# Mutating a nanobody against a Bacillus thioredoxin family protein

The target was a thioredoxin family protein from the Bacillus cereus group, and the binder was a 120-residue nanobody. All structures and binding effects described here were computed, and none was measured. Residues are numbered sequentially along each chain, not by an antibody convention.

Target sequence: MIQIIDFYRDGCEPCNKLSVELDKVKEAYGDKVVIDKINAETHPDIAAAHGIMGVPVIKMYVGEEVVYQGKGYHPYELLEAKIEENL

Starting design: QVQLQESGGGLVQPGGSLRLSCAASGSTISSYIVGWYRQDPGKGRELVALIFTGGVTGYAGSVKGRFTISRDNAKNTVYLEMSSLKPEDTAVYYCNARNLRNVAGNEEFWGQGTQVTVSS

Modelled complex:
């Protein structure tokens, strides 16, 4: 199982586009992925605990290991490739 | 609606250990991001440790390596294991649960708090 944490803020167009792509990932992978979306602006303590200084950022985990971290918009096909590398 | 009850606080000497429990009722804790916060009188609540719905954790720098957050979904309970306790860890510790939407005030629940006192 792969865990994805998506850090975003309100009023962030690339965050909105990434969120749509992550919805496609959840639809395609079902129980193989868990996606948590966190508003870094209203929860700056959570963002700071994960070293997040800007949005959007995704962090992808297997267990406690970060297997991918990326800034900015990600199309579904890139997300799929990263997921497939770690299934 | 989730109700949270903390327990396990108390008085401990420096270097000692405590295990805090956050028992949830009314809904399953596995659907929430759960955190431990602490507060000195007259100050705001400070994040100590966090566990996401998939089990990924995060820690404040002041407690990293000393505290461990964990979740037992079968017992509907989240734990904070504290070791190498210091006088500056003295505070009221609160459990917090929030859903994935993180809407201010709508899907956030707090427990009543449990006192931890580290004193020689």
């Amino acid at each position: 199982m792969i865990q994805i944490i998506d850090f975003y803020r309100d009023g962030c167009e690339p965050c909105n586009k990434l969120s749509v792509e992550l919805d496609k990932v959840k639809e395609a992978y079902g129980d193989k992925v868990v996606i948590d979306k966190i508003n870094a602006e209203t929860h700056p303590d959570i963002a700071a605990a994960h070293g997040i200084m800007g949005v959007p950022v995704i962090k992808m985990y297997v267990g406690e290991e970060v297997v991918y971290q990326g800034k900015g918009y990600h199309p579904y096909e890139l997300l799929e490739a990263k997921i497939e590398e770690n299934l | 609606q989730v109700q949270l009850q903390e327990s396990g606080g108390g008085l401990v000497q420096p270097g000692g250990s405590l295990r805090l429990s956050c028992a949830a009722s009314g809904s399953t804790i596995s659907s929430y991001i759960v955190g431990w916060y602490r507060q000195d009188p007259g100050k705001g609540r400070e994040l100590v440790a966090l566990i996401f719905t998939g089990g990924v954790t995060g820690y404040a720098g002041s407690v990293k390596g000393r505290f461990t957050i964990s979740r037992d979904n079968a017992k509907n309970t989240v734990y904070l294991e504290m070791s190498s306790l210091k006088p500056e860890d003295t505070a009221v510790y609160y459990c917090n649960a929030r859903n994935l939407r993180n809407v201010a005030g709508n899907e956030e629940f707090w427990g009543q708090g449990t006192q931890v006192t580290v004193s020689s």

The starting design sat across the target's strands and a neighbouring helix. In CDR2, Phe52 rested against target Ile5, Asp36, Ile46 and His50, and Leu50 against Ile46. Binder Thr53 hydrogen-bonded to target Asp36, and the backbone of binder Gly54, Gly55 and Val56 to target Gln3. Framework residues Tyr37 and Leu47 met target Asp45, while CDR3 Arg98 reached target His43 and Ile46. This design served as the first lead.

1. The model suggested that G58E with L100A left affinity for the target much higher than before. In CDR2, Gly58 had only grazed target His50, whereas Glu58 lay against it. In CDR3, Leu100 had brushed target Lys37, but Ala100 formed a backbone-to-backbone hydrogen bond with it and contacted Asp36. The smaller side chain may have let the loop approach the strand, though neither mutation was tested alone. Binder Phe52 lost target Ile46. This design became the current lead.

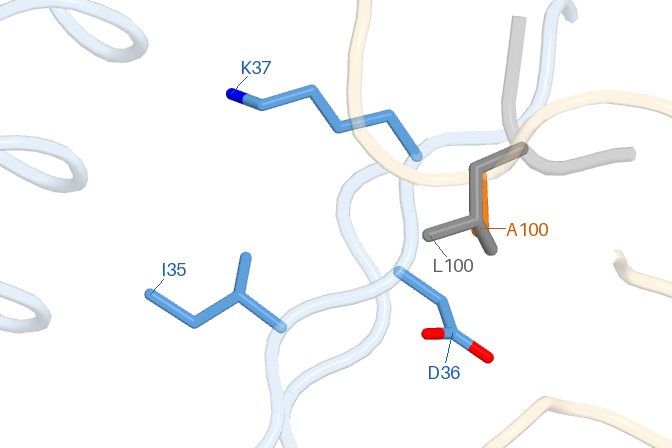
L100A near target Ile35, Asp36 and Lys37, with the old side chain gray, the new one orange and target residues blue. Throughout, dashed lines are the polar contacts of just the one model drawn; the text goes by what most predictions agree on, which may be fewer bonds.

2. With F52L and R101V, the complex was predicted to form far less readily than with the current lead. Binder Phe52 had covered target Ile5, Asp36 and Ile38, while Arg101 in CDR3 had no lasting contact. No reliable pose emerged. Leucine may have filled this largely hydrophobic patch poorly, but R101V could also have contributed.

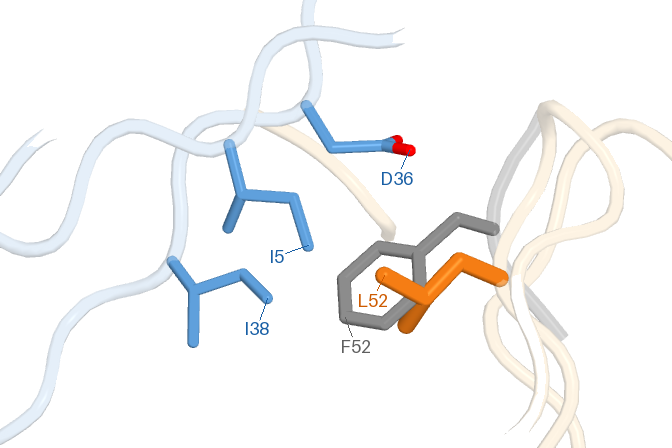
F52L near target Ile5, Asp36 and Ile38.

3. L50M with E108R left the binder's predicted hold much looser than the current lead's. Binder Leu50 had rested on target Ile46, and Glu108 in CDR3 had skimmed target His43. The variant could not be placed with confidence, so the more flexible methionine and the charge reversal both remained suspects.

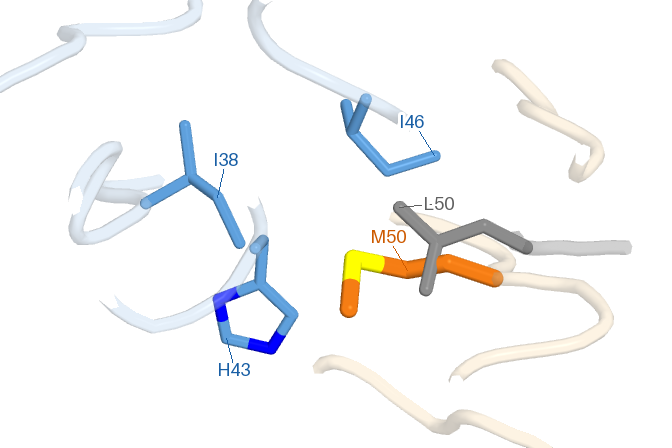
L50M near target Ile38, His43 and Ile46.

4. Modelled affinity fell sharply with I33N and G105I. Ile33 in CDR1 had leaned on target Asp36, but the polar Asn33 only grazed Asp36 and Lys37. Binder Ala100 also lost Asp36, suggesting a poorer fit along that strand. Position 105 in CDR3 had no stable contact either way.

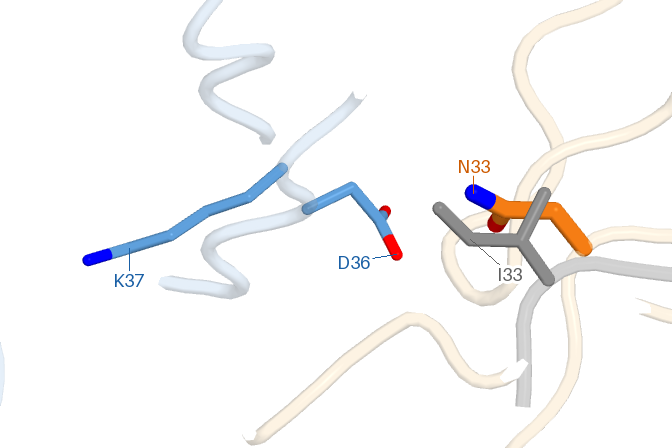
I33N near target Asp36 and Lys37.

5. Upon R98Y, the complex was predicted to form more readily. Binder Arg98 had contacted only target His43 in the current lead. Tyr98 kept that contact, added target Ile38 and hydrogen-bonded to the backbone of target Asn39. A ring tipped with a hydroxyl apparently suited this mix of hydrophobic surface and exposed backbone. This design became the current lead.

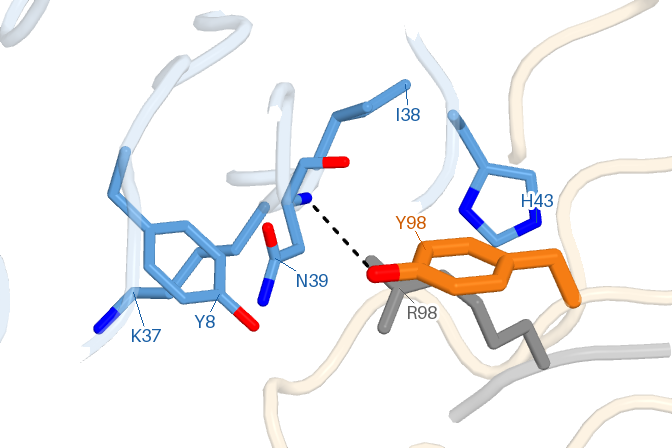
R98Y near target Tyr8, Lys37, Ile38, Asn39 and His43.

6. G54P with E108G greatly loosened the predicted hold. In the current lead, the binder's Gly54 backbone hydrogen-bonded to target Gln3, and Glu108 to target His43. The variant had no dependable pose. Proline restricts the backbone and lacks an amide hydrogen, while glycine removes the carboxylate, so either could have been responsible.

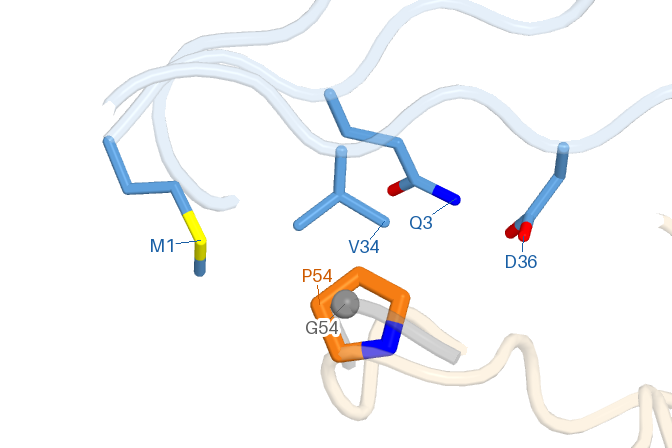
G54P near target Met1, Gln3, Val34 and Asp36.

7. The model put affinity much lower after I33V and G54R. Binder Val33 kept target Asp36 but no longer reached Ile38. Binder Arg54 retained the backbone bond to target Gln3, spread over Met1 and Val34, and bonded to the Asp31 backbone. Binder Thr53 gained a bond to Gln3, but Gly55 and Val56 lost theirs, suggesting that the long side chain shifted the turn.

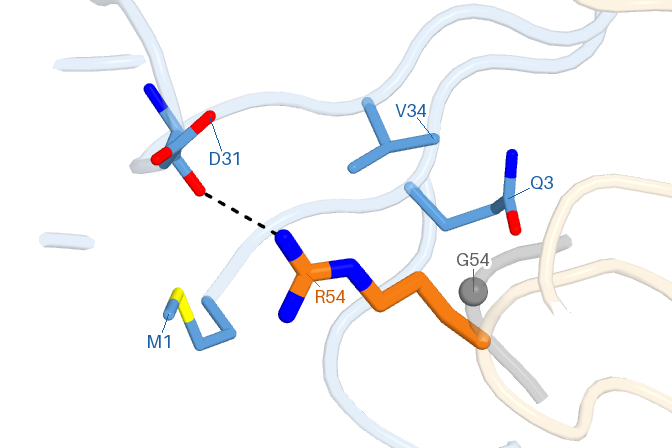
G54R near target Met1, Gln3, Asp31 and Val34.

8. With F52T, the complex was expected to form less readily. Binder Phe52 had spanned target Ile5, Asp36, Ile38 and His50. Thr52 gave these up for a hydrogen bond to target Gln3, and binder Val56 lost its backbone bond there. The new polar contact apparently could not replace the buried ring.

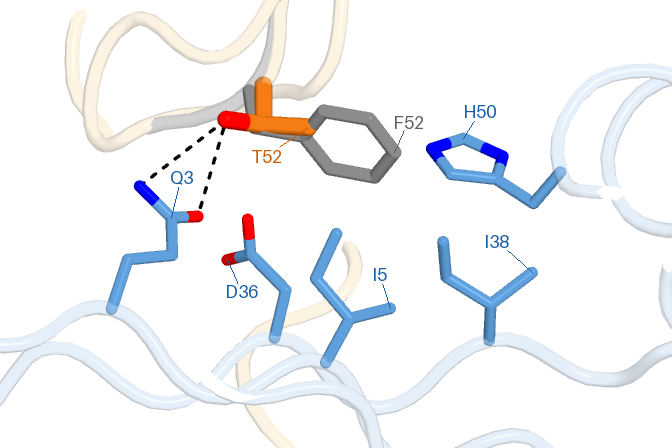
F52T near target Gln3, Ile5, Asp36, Ile38 and His50.

9. T53N with G54Y left the modelled hold far looser. Binder Thr53 had bonded to target Asp36 through both backbone and side chain, but Asn53 scarcely reached it. Binder Tyr54 lay against target Gln3 without glycine's backbone bond. Binder Ile33 and Phe52 also lost Asp36, and a new salt bridge to it from Arg101 evidently did not compensate.

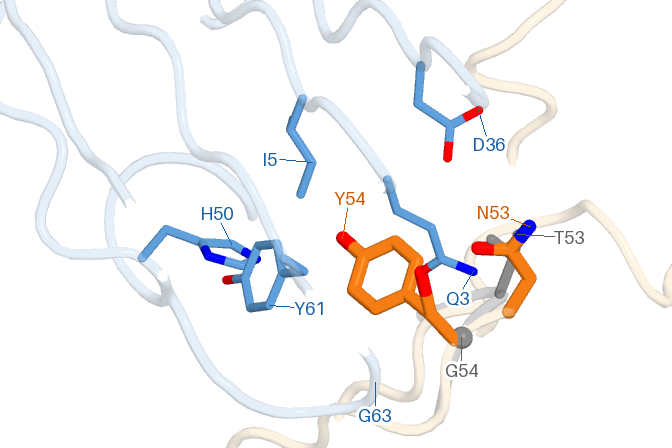
G54Y and T53N, with the old binder laid onto the new pose, near target Gln3, Ile5, Asp36, His50, Tyr61 and Gly63.

10. The model suggested that L50N with G54Y left affinity much lower. The polar Asn50 made only glancing contact with target Ile46, which leucine had covered. Binder Tyr54 settled on target Met1 and Val34, and binder positions 54 to 56 all lost their backbone bonds to Gln3. Bulk at 54 again seemed disruptive, although its effect was not isolated.

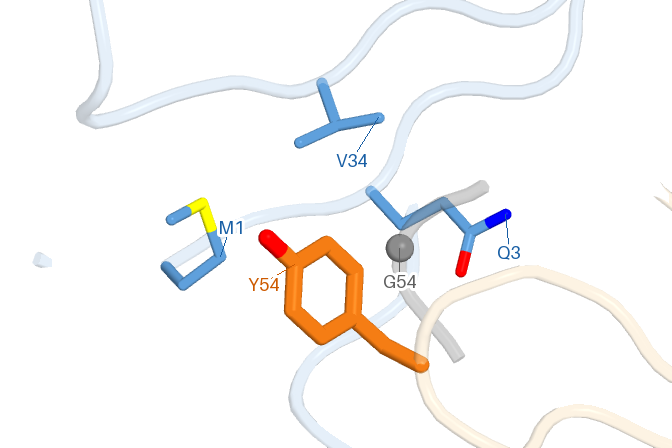
G54Y near target Met1, Gln3 and Val34.

11. Upon F52M, the complex was predicted to form about as readily as before. Binder Met52 retained target Ile5, Ile38 and His50, losing Asp36. A long, flexible hydrophobic side chain could apparently stand in for the ring. The current lead kept Phe52.

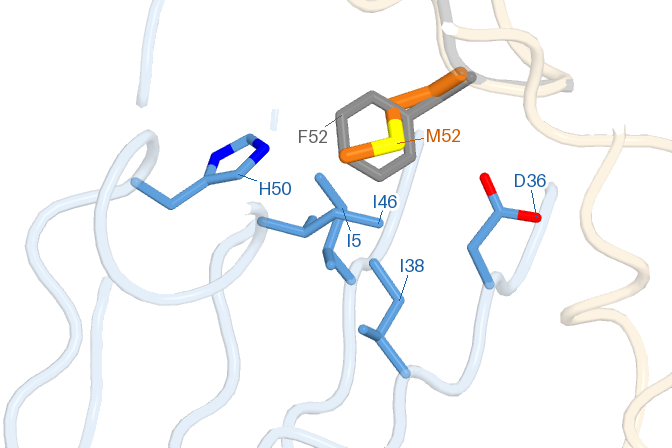
F52M near target Ile5, Asp36, Ile38, Ile46 and His50.

12. T53S with A104G left the predicted hold about as it was. Binder Ser53 preserved threonine's hydrogen bonds to target Asp36, suggesting that the hydroxyl mattered more than the methyl group. Position 104 in CDR3 stayed out of steady contact, while binder Ala100 traded target Asp36 and its Lys37 backbone bond for Tyr8. Neither mutation was kept.

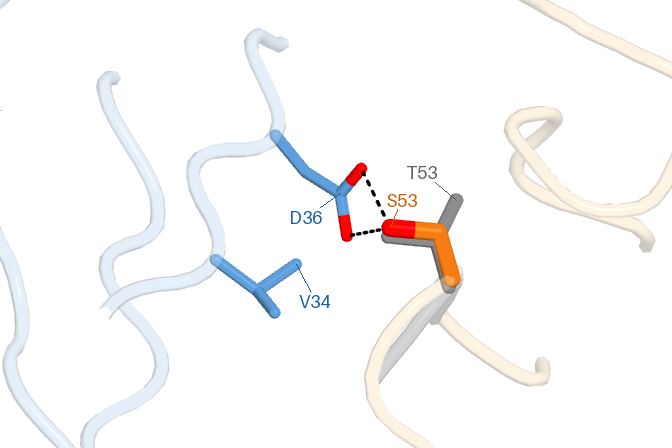
T53S near target Val34 and Asp36.

13. Computed affinity stayed roughly level with G54A and E58L. Binder Ala54 kept the backbone bond to target Gln3 and touched Val34, though Gly55 and Val56 lost their bonds to Gln3. Binder Leu58 covered target His50, as glutamate had, and added Ala49, hinting that charge was not essential there. The current lead was unchanged.

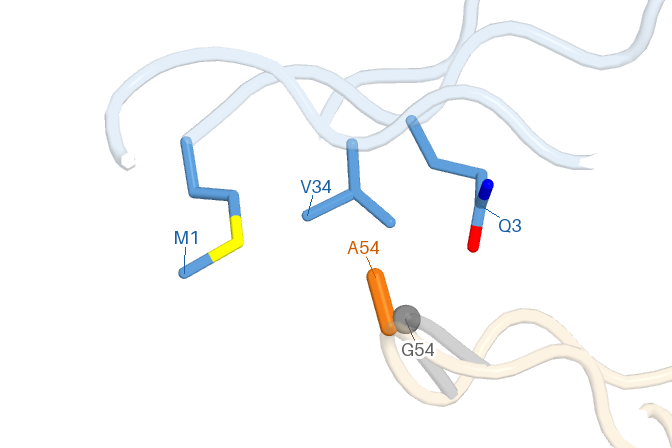
G54A near target Met1, Gln3 and Val34.

14. With F52N and E58V, the modelled complex formed far less readily. Binder Val58 contacted target Ala49 and His50, much as leucine had. Binder Asn52 merely brushed target Gln3, Ile5 and Asp36, probably leaving the hydrophobic patch underfilled. Binder Leu47 also lost target Ile46, and Thr57 its backbone bond to target Glu64.

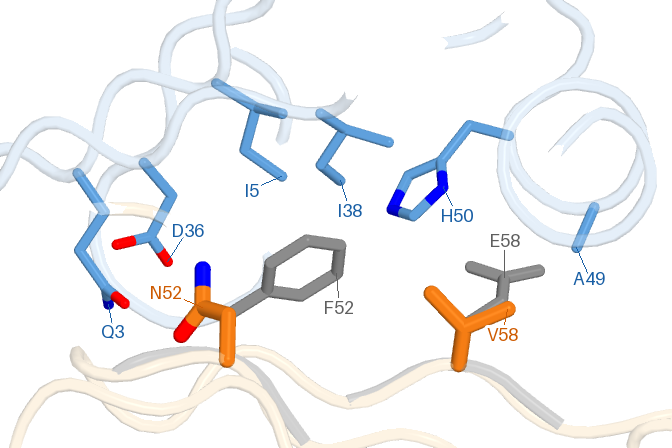
F52N and E58V near target Gln3, Ile5, Asp36, Ile38, Ala49 and His50.

15. F52N alone left the predicted hold much looser than the current lead's. Binder Asn52 again hardly met the target, and Gly55 and Val56 lost their backbone bonds to target Gln3. This mutation was thus sufficient for a large loss, perhaps because filling the patch also steadied the adjoining turn.

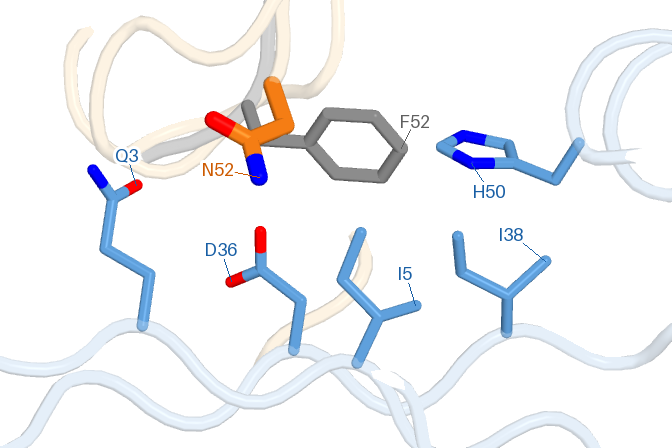
F52N near target Gln3, Ile5, Asp36, Ile38 and His50.

16. The model suggested much lower affinity with F52Q and A100L. The pair put a polar amide in place of the binder's central ring and restored bulk where Ala100 had bonded to the target's Lys37 backbone. No trustworthy pose resulted, and the two effects could not be separated.

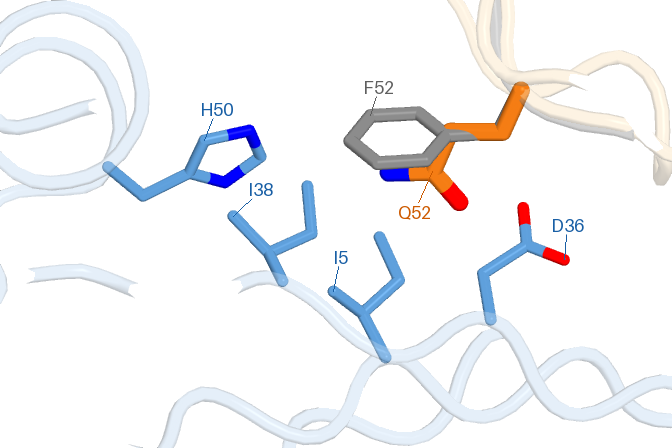
F52Q, with the variant laid onto the earlier design's pose, near target Ile5, Asp36, Ile38 and His50.

17. Upon G54A and G55H, the complex was expected to form less readily. Both binder glycines had made backbone bonds to target Gln3, and neither replacement did. Ala54 rested on target Gln3 and Val34, while His55 only skimmed Gln3 and Glu64. Since Ala54 had been tolerated alongside E58L, histidine or the loss of both glycines was the likelier cause.

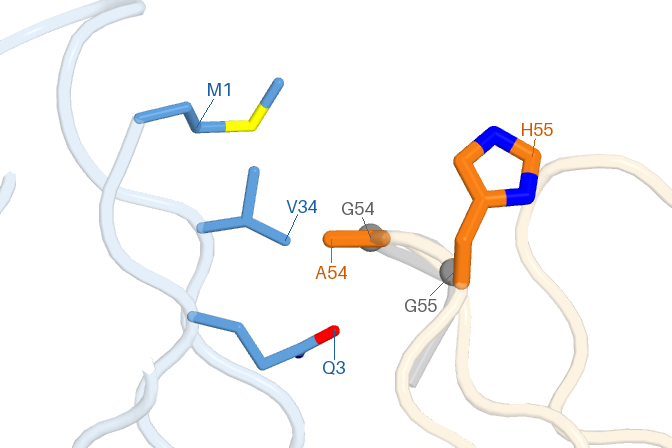
G54A and G55H near target Met1, Gln3 and Val34.

18. R101I with V103G left the predicted hold tighter. Neither CDR3 position had steady target contact before or after, so direct contacts did not explain the gain. The loop may have rearranged: binder Asn102 gained a hydrogen bond to target Ser19, and Ala100 reached target Tyr8 while giving up Asp36 and the Lys37 backbone bond. This design became the current lead.

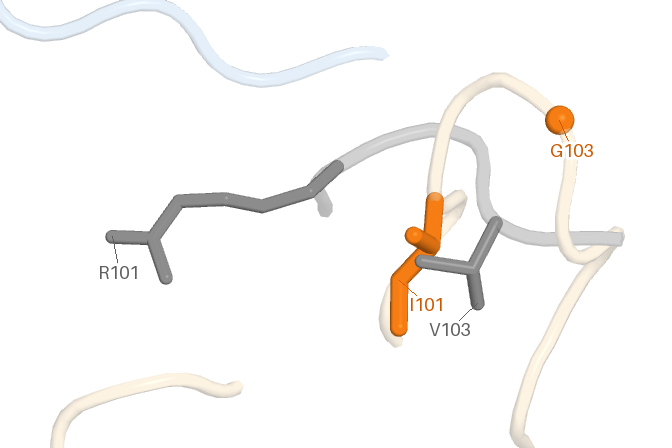
R101I and V103G, with no target residue close enough to be drawn.

19. The model suggested that F52Y with Y98N left affinity lower. Binder Tyr52 kept phenylalanine's contacts and added a hydrogen bond to target His50. Binder Asn98 bonded to target His43 but lost Ile38 and the Asn39 backbone, and Asn102 released target Ser19. Losing the ring at 98 seemed the likelier cause, though it was not isolated.

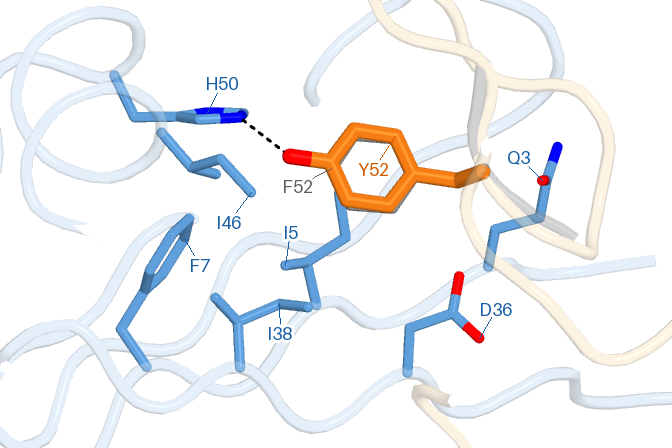
F52Y near target Gln3, Ile5, Phe7, Asp36, Ile38, Ile46 and His50.

Design 18 was the best overall, carrying G58E, R98Y, L100A, R101I and V103G. Its interface was modelled with confidence, and it was predicted to bind far better than the starting design.

Final design: QVQLQESGGGLVQPGGSLRLSCAASGSTISSYIVGWYRQDPGKGRELVALIFTGGVTEYAGSVKGRFTISRDNAKNTVYLEMSSLKPEDTAVYYCNAYNAINGAGNEEFWGQGTQVTVSS

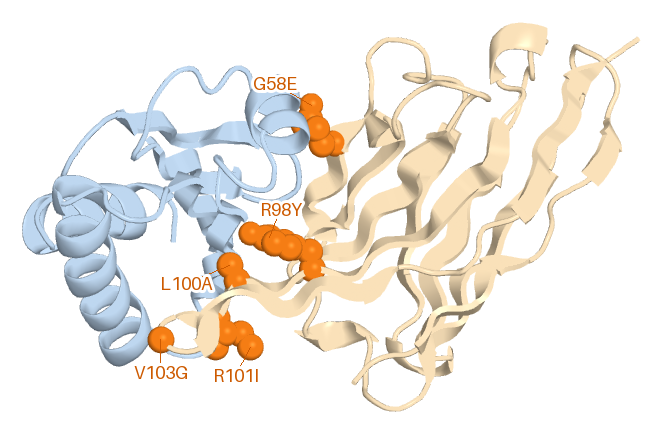
The final complex, with the target pale blue, the binder pale orange and side chains that differ from the start as orange spheres.

Against this target, the predictions favored an interface centred on CDR2, with phenylalanine or methionine at binder position 52 covering target Ile5, Ile38 and His50. They also favored tyrosine at 98, reaching target Ile38, His43 and the Asn39 backbone. Evidence from paired mutations supported a small hydroxyl side chain at 53 for target Asp36, a compact turn at 54 and 55 beside Gln3, and glutamate or leucine at 58 against His50. The best design also kept Ile33, Leu50 and Glu108 against target Asp36, Ile46 and His43, respectively, and paired a small Ala100 with Ile101 and Gly103 in CDR3.

The predictions most clearly disfavored small polar side chains at 52. Designs with proline or bulky residues at 54, asparagine at 33, 50, 53 or 98, or a replacement for Glu108 also fared worse, though always with a second mutation present. Added contacts did not ensure better predicted binding when the hydrophobic centre or the CDR2 turn was disturbed.